# Mutating a nanobody against IscA from Acidaminobacter

The target is IscA from Acidaminobacter, an iron-binding protein of Fe-S cluster assembly. The site in question includes a helix, some neighboring strands and nearby loops. Every structure here was computed, and whenever I describe an effect on binding, it is a prediction rather than a measurement.

Target sequence: MLRVETNPETLVEIAKVVEAQEGPKNVRIFVAGYACSGPSLGLALDDVKEADFSHKQGEINFVMDKELFENLGDIKVEFVGNGYLVQPVEQAEGGCGSCSGCGH

Starting nanobody (VHH): QVQLQESGGGLVQPGGSLRLSCAASGSISGDFSVGWYRQAPGKQREQVATIKRGGLLYYADSVKGRFTISRDNAKNTVYLQMNSLKPEDTAVYYCNAELRRGSRKIAESWGQGTQVTVSS

Structure prediction before any mutation:
Amino acid sequence: MLRVETNPETLVEIAKVVEAQEGPKNVRIFVAGYACSGPSLGLALDDVKEADFSHKQGEINFVMDKELFENLGDIKVEFVGNGYLVQPVEQAEGGCGSCSGCGH
Amino acid sequence: QVQLQESGGGLVQPGGSLRLSCAASGSISGDFSVGWYRQAPGKQREQVATIKRGGLLYYADSVKGRFTISRDNAKNTVYLQMNSLKPEDTAVYYCNAELRRGSRKIAESWGQGTQVTVSS
């Protein structure tokens, strides 16, 4: 079951974007790239697909690929003034202990 | 007063690729919604892809999986990578930047447009 850790301020910011946009209103958590500490996650408006878990929180329906969620666990989503910080909850606790070559 | 200049349009065969660029003359911070619209002859302008306030992405159904929007904040530039192009993608592509306060649009800029033609 998809669980998203977030806060009311973040949900309000997402709702502004969703309300202003015609088309899909579900917020997909997706892999935007890879960093030293694991995948870099982002948000996009999209349709719900058969391979997704979804979870409605307030008026926002978050969606995420089932296999991706099973690999990463619970996701934290925060609006931090200039963007969304999207990361696995357990990654936020542990830090980058095994990633000695993250630099160039 | 942000000014926008598109580039990268041209003639391409079906299945081909193009990358559009939109250079901004002023700061287009994360508070702006920036993106691409297109207008084919005789049709209304339609939204193609947008980076919404805060980085949340939007794509029109007709381009999902084929187009990718991105930006380089250091260069004040927004990109549209267009792959697997089809004749129906033929249009003038416009860059847009929009700043809102609540539901009110308080600033908006449009580029002059760049022609994309997909023809066999």

Numbering runs sequentially along each chain, with no antibody scheme. The starting binder met the target mostly through CDR2, which lay against the helix around V17 and made backbone hydrogen bonds to L43 and L45 of a target strand. In the binder's framework, K64 formed a salt bridge with target D46, while D61 sat near the like-charged target D47.

All mutations were in the binder, each mutant being built on and compared with the best design so far.

## L57R+Y58F

In CDR2, L57 packed on target F30 and A44 and supplied the backbone hydrogen bonds to L43 and L45. Its neighbor Y58 rested on target Q21. Introduce L57R+Y58F and what you get is a predicted decline in binding.

The mutant had no reliable pose to inspect. A long, charged arginine may have suited that nonpolar patch poorly, but with two changes at once I can't assign the blame.

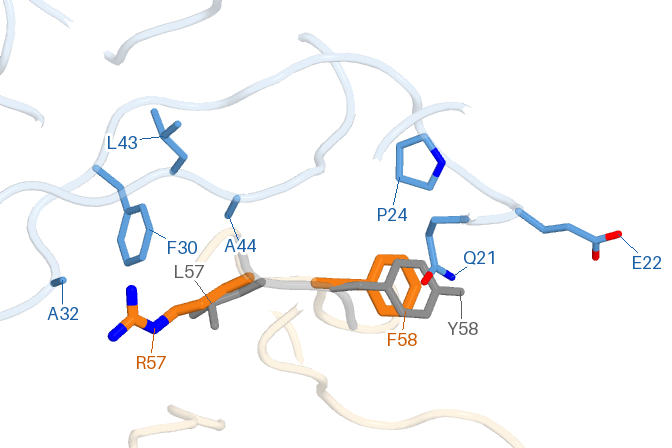
L57R+Y58F near target Q21, F30 and A44, with old side chains in gray, new ones in orange and target residues in blue. The close-ups each come from a single predicted structure, whose polar contacts are dashed; the text counts only contacts that most of the models share.

## Y58D

This mutant replaced only the tyrosine lying on target Q21, putting a short, acidic side chain there. If I had to sum up the prediction for Y58D in a word, it'd be worse.

Again, no trustworthy pose emerged. Aspartate offers little surface for packing and is costly to shield from water, so it probably couldn't stand in for the ring.

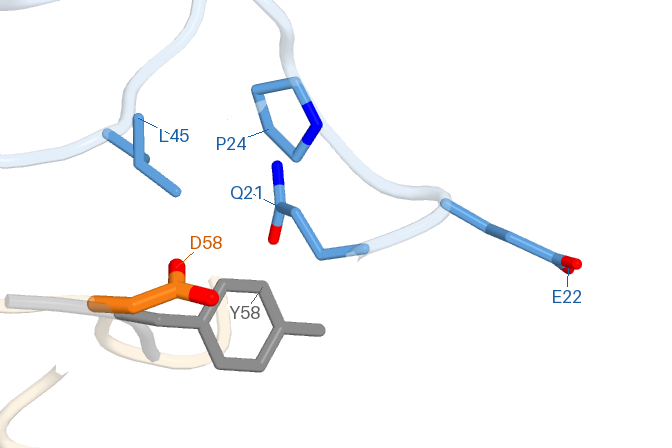
Y58D with target Q21, E22, P24 and L45.

## K52Y

K52, also in CDR2, lay against target V17 and Q21 and hydrogen-bonded to Q21. With K52Y, affinity for the target will probably increase, and by a lot.

The tyrosine gave up the hydrogen bond but kept both packing partners and added target L45. Elsewhere, binder R53 settled onto target V17, and binder L56 reached target I14. My reading is that a broad ring covered the nonpolar surface between helix and strand better than a flexible, charged lysine. This became the best design so far.

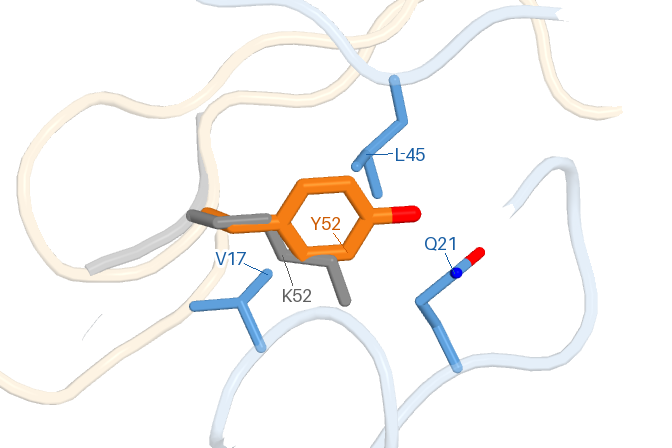
K52Y with target V17, Q21 and L45.

## Y58V

In the updated design, binder Y58 rested on target P24. Against the best design so far, the Y58V mutant lost on predicted affinity.

Valine packed on target L45 instead of P24. Binder Y52 lost L45 and R53 lost V17, which new contacts from binder L56 to target Y84 and from K64 to D46 apparently didn't offset. Aromatic rings stack well on proline, and valine was probably too short to do that job.

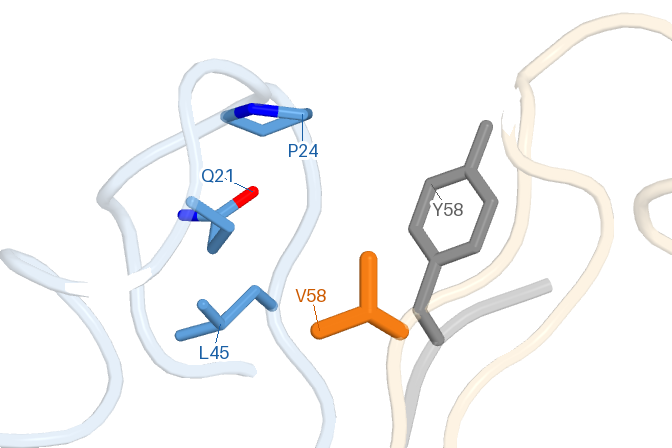
Y58V with target Q21, P24 and L45.

## Y52D+L56F

Y52 covered target V17, Q21 and L45, while L56 of CDR2 nestled among target I14, V17, L43, A44 and L45. Y52D+L56F was expected to lower affinity sharply.

The complex couldn't be modelled with confidence. Aspartate would bring charge to a largely nonpolar surface, and phenylalanine might crowd the space leucine occupied. Either could have been responsible.

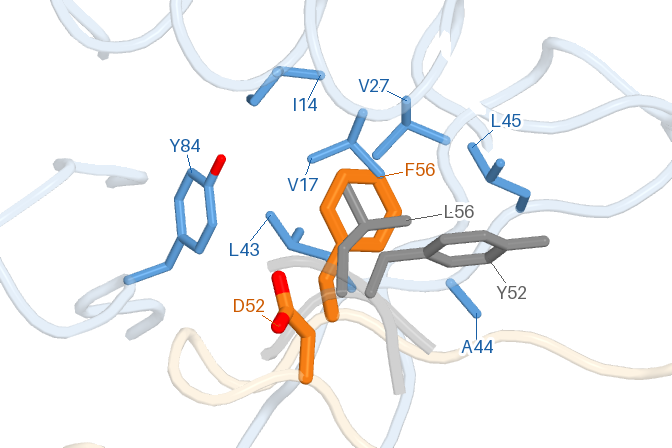
Y52D+L56F with target I14, V17, L43, L45 and Y84.

## L56Y

Here L56 alone was changed, in its hydrophobic pocket between the target's helix (I14, V17) and strand (L43 to L45). Introduce L56Y and the prediction is a steep decline in binding.

No dependable pose was found. I suspect the pocket was too tight for a rigid ring and had no good partner for its hydroxyl.

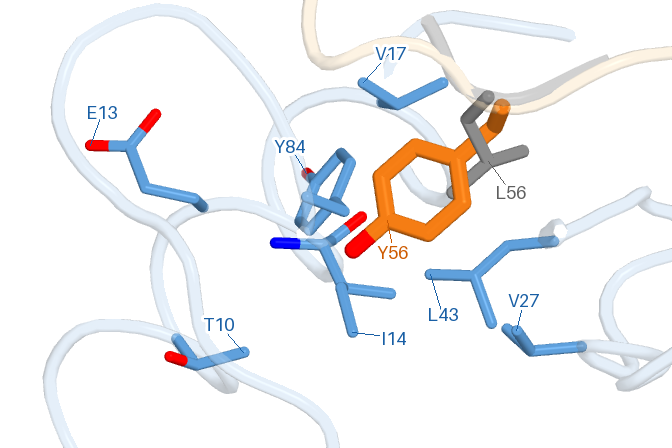
L56Y laid onto the earlier design's pose, with target E13, I14, V17, L43 and Y84.

## L56K

The same leucine, surrounded by target I14, V17 and L43 to L45, became a lysine. Summed up briefly, the prediction for L56K was much worse.

This mutant also lacked a credible pose. Lysine is flexible enough to adapt its shape, so the likelier problem was burying a positive charge among nonpolar side chains.

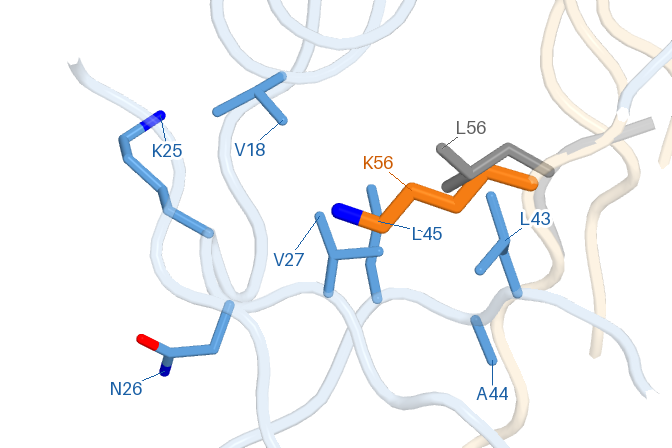
L56K laid onto the earlier design's pose, with target V18, V27, L43 and L45.

## R53K

R53 in CDR2 packed on target V17, with its charge close to the likewise positive target K16. With R53K, affinity will probably stay about where it was.

The lysine only brushed target E13, V17 and Y84. It preserved the charge and most of the length, which seems to have been enough even without firm packing on V17. I'd note that a tie didn't replace the best design so far, so arginine stayed.

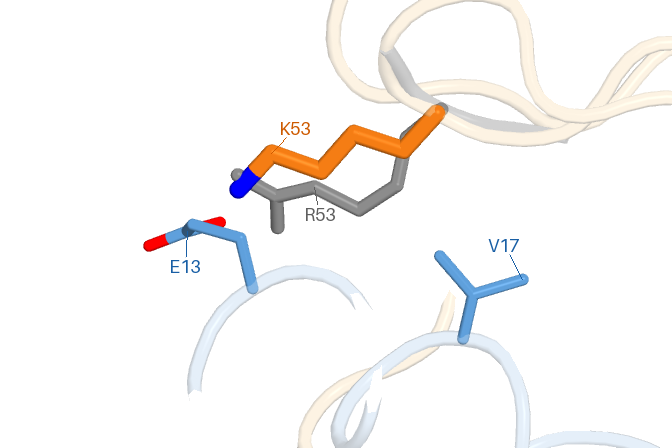
R53K with target E13 and V17.

## G55L

G55 in CDR2 made only glancing contact with target L43. Set against the best design so far, G55L lost on computed affinity.

Leucine came no closer to packing on L43, while binder R53 lost target V17 and binder L56 lost target I14. The bulky side chain may have disturbed the loop while gaining nothing in return.

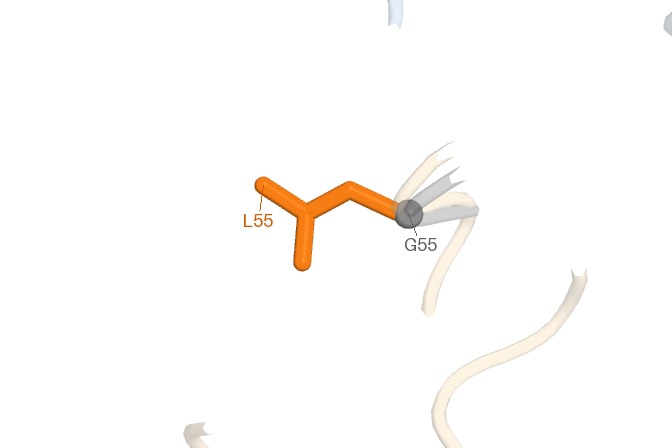
G55L, with no target residue close enough to be drawn.

## G54L+L57I

G54 in CDR2 skimmed target F79, N82, G83 and Y84. L57 lay on target F30 and A44, its backbone paired with L43 and L45. G54L+L57I was expected to weaken binding severely.

There was no convincing pose to explain why. Both new residues are hydrophobic, so shape or backbone preference seems a likelier cause than polarity.

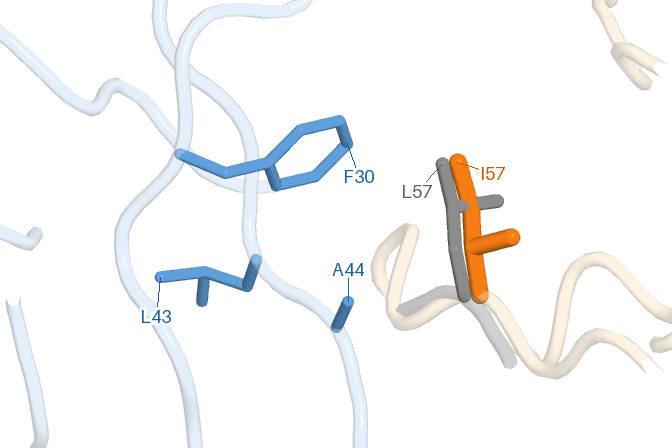
The L57I mutation of this pair, with target F30, L43 and A44.

## G54L

This time the glycine near target F79, N82, G83 and Y84 was changed by itself. Introduce G54L and you get a predicted drop in binding.

Leucine did pack on target F79, so the contacts don't explain the loss. Perhaps that contact was too little to pay for fitting a side chain into the loop. The drop was smaller than for the pair, suggesting L57I had contributed there.

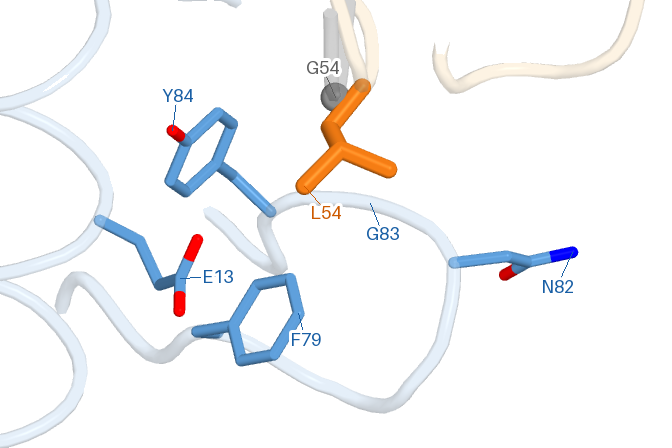
G54L with target E13, F79, N82, G83 and Y84.

## L56S+Y58H

L56 filled the pocket lined by target I14, V17 and L43 to L45, and Y58 lay on target P24. My summary of the prediction for L56S+Y58H would be far worse.

The mutant couldn't be placed reliably on the target. Serine would leave the pocket mostly empty, and histidine is smaller and more polar than tyrosine. Given the other mutants at 56, I suspect the serine, though the two weren't separated.

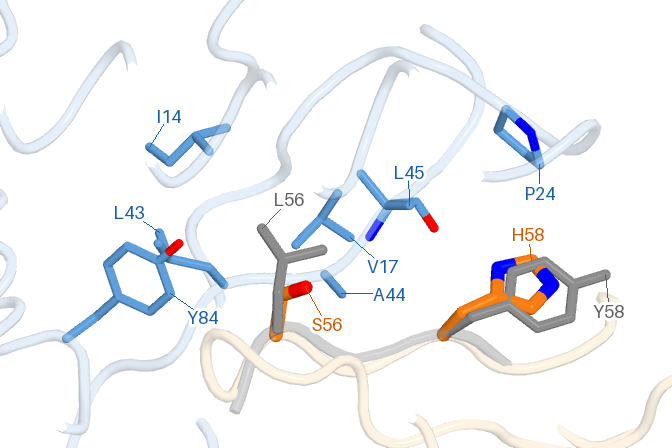
L56S+Y58H laid onto the earlier design's pose, with target I14, V17, P24, L43 and L45.

## L57I

L57, which touched target F30 and A44 and hydrogen-bonded to the target strand, was swapped for its isomer. In the event of L57I, affinity will probably decrease.

The backbone bonds to target L43 and L45 survived, but the packing on F30 and A44 disappeared. Binder L56 did gain target Y84. Isoleucine branches right next to the backbone, which may have kept it from lying against the strand as leucine had.

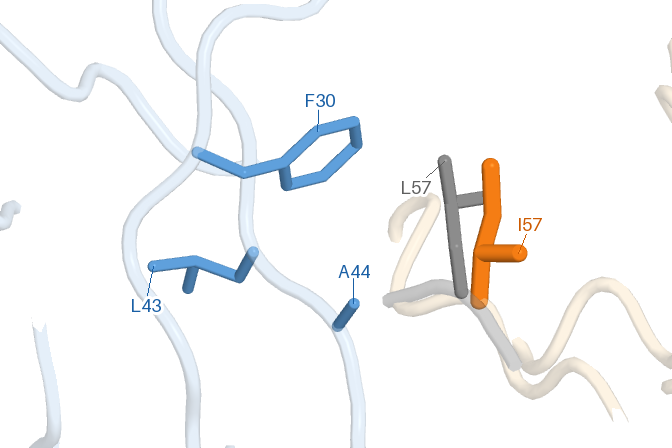
L57I with target F30, L43 and A44.

## G55A

The glycine that grazed target L43 received just a methyl group. Against the best design so far, G55A roughly tied on predicted affinity.

Alanine still hardly reached L43, and binder R53 lost its packing on target V17. Taken with G55L, this suggests a position that tolerated a small side chain but had little to offer one. Glycine was kept.

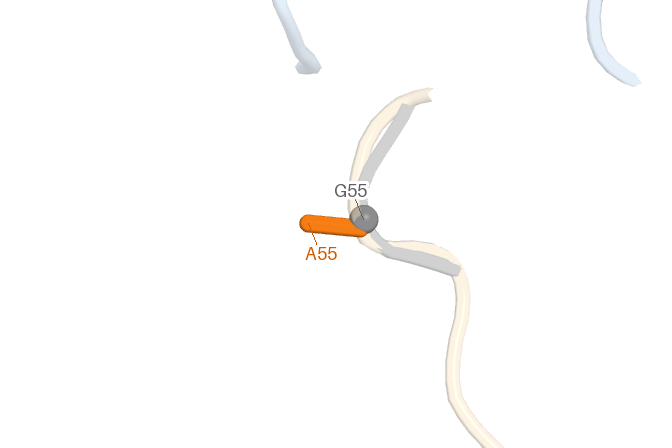
G55A, with no target residue near enough to appear.

## G30S+G54Y

Binder G30, in CDR1, had no consistent contact with the target, and G54 only skirted target F79, N82, G83 and Y84. G30S+G54Y was expected to raise affinity.

Y54 packed on target F79, N82 and Y84, whereas S30 merely grazed N82. Binder R53 was also no longer close to the like charge of target K16. A flat ring may suit this aromatic patch, where leucine had engaged only F79. The contacts point to the tyrosine, but neither mutation was tested alone. Both were carried into the new best design so far.

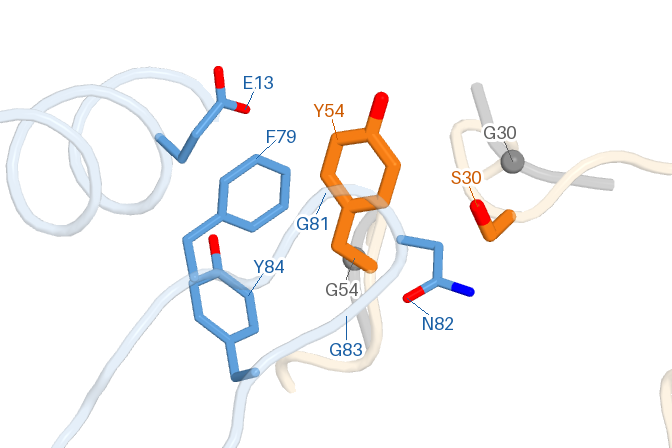
G30S+G54Y with target F79, G81, N82, G83 and Y84.

## L57D+Y58F

L57 still lay on target F30 and A44 with its backbone bonds intact, and Y58 on target P24. Introduce L57D+Y58F and you get no real shift in predicted binding.

D57 kept the bonds to target L43 and L45 and the packing on A44, losing F30. F58 stayed on P24, and binder L56 regained a contact with target L43.

Unless the two mutations offset each other, neither the F30 contact nor the hydroxyl at 58 was essential. Aspartate, like leucine, branches one carbon farther out than isoleucine, so shape may matter more than hydrophobicity at 57. The result also casts suspicion on the arginine in L57R+Y58F, although that mutant had a different parent. Neither mutation was kept.

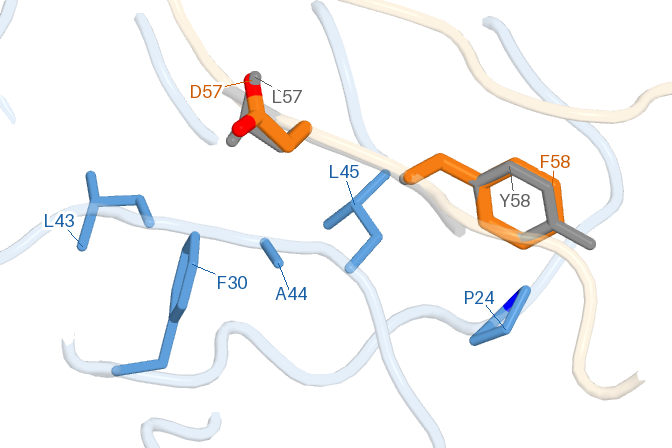
L57D+Y58F with target P24, F30, L43, A44 and L45.

## R53V

Binder R53 was leaning on target V17 in the helix. In a word, the prediction for R53V was worse.

Valine made only faint contact with target V17 and Y84. Lysine had also lost firm packing yet tied, so the contacts alone don't explain this. Length or positive charge near target E13, which had formed a salt bridge with R53 in the starting design, may have been what counted.

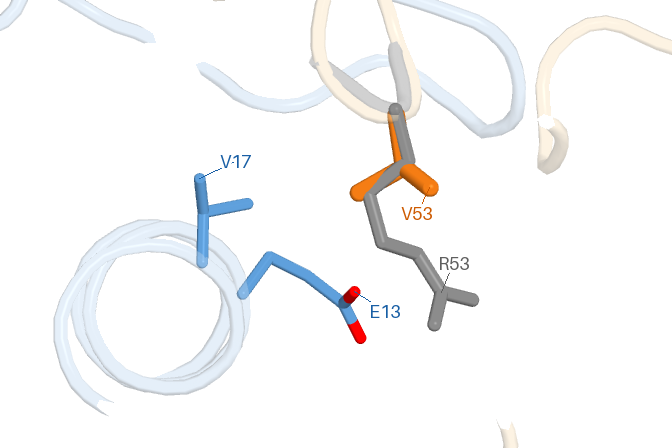
R53V with target E13 and V17.

## S30T

Binder S30 sat at the rim of the interface, just touching target N82. With S30T, affinity will probably stay put.

Threonine touched N82 just as lightly. The extra methyl apparently found nothing to pack on or clash with, and serine remained.

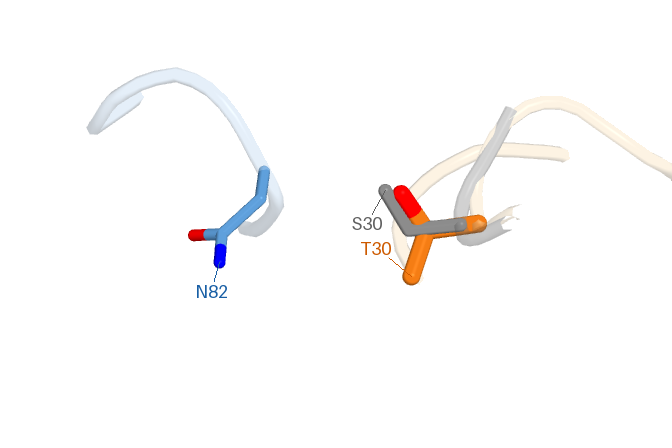
S30T with target N82.

## L56I

At this point, binder L56 packed on target I14, V17, A44 and L45. Against the best design so far, L56I won on predicted affinity.

Isoleucine kept those partners and added target L43 and Y84. It has leucine's size and hydrophobicity, and its different branching probably matched the pocket better. The same swap had been unfavorable at 57, so even a conservative mutation depends on its surroundings. L56I was kept.

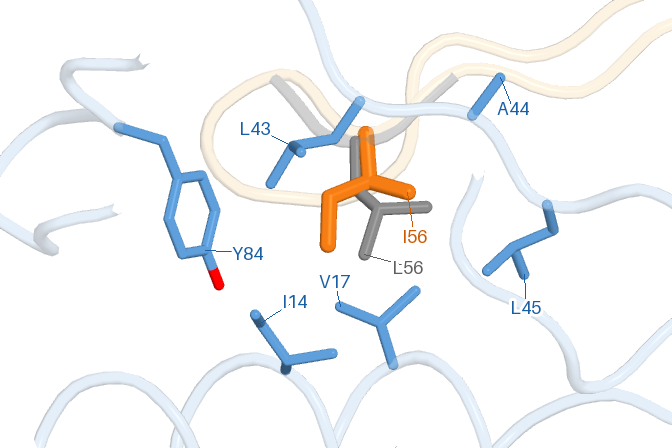
L56I with target I14, V17, L43, A44, L45 and Y84.

## The resulting design

The best design overall carried G30S+K52Y+G54Y+L56I. It was predicted to bind far better than the starting nanobody, with a confidently modelled interface.

Final sequence: QVQLQESGGGLVQPGGSLRLSCAASGSISSDFSVGWYRQAPGKQREQVATIYRYGILYYADSVKGRFTISRDNAKNTVYLQMNSLKPEDTAVYYCNAELRRGSRKIAESWGQGTQVTVSS

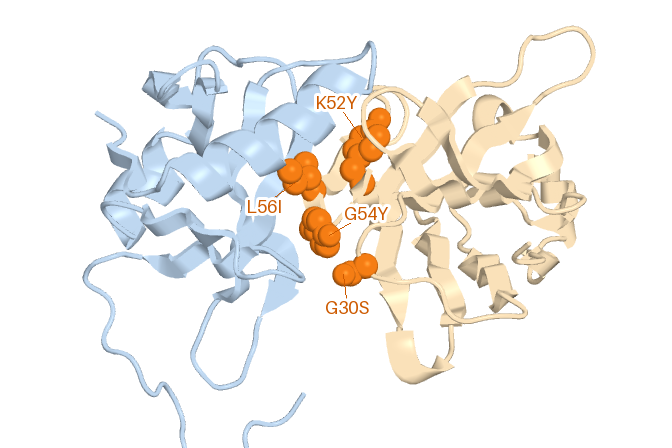
The final complex, with the target in pale blue, the binder in pale orange and side chains that differ from the start as orange spheres.

## What this target wants from a binder

The predictions favor an interface carried by CDR2. At its center, binder position 56 wants a medium-sized aliphatic residue, preferably isoleucine, between target I14, V17 and L43 to L45. Aromatic rings are favored around it: tyrosine at 52 over target V17, Q21 and L45, tyrosine at 54 (tested only alongside S30) over F79, N82 and Y84, and tyrosine or probably phenylalanine at 58 on P24.

Position 57 pairs its backbone with target L43 and L45, and leucine suits it, with aspartate tolerated alongside F58. Position 53 prefers a long, basic side chain, 55 is best kept small, and binder position 30 accepts serine or threonine. The framework salt bridge from K64 to target D46 was present in the final model but was never tested by mutation.

The predictions argue most strongly against a bulky ring or a charge at 56. They also disfavor short side chains at 58, isoleucine at 57, valine at 53, and leucine at 54 or 55.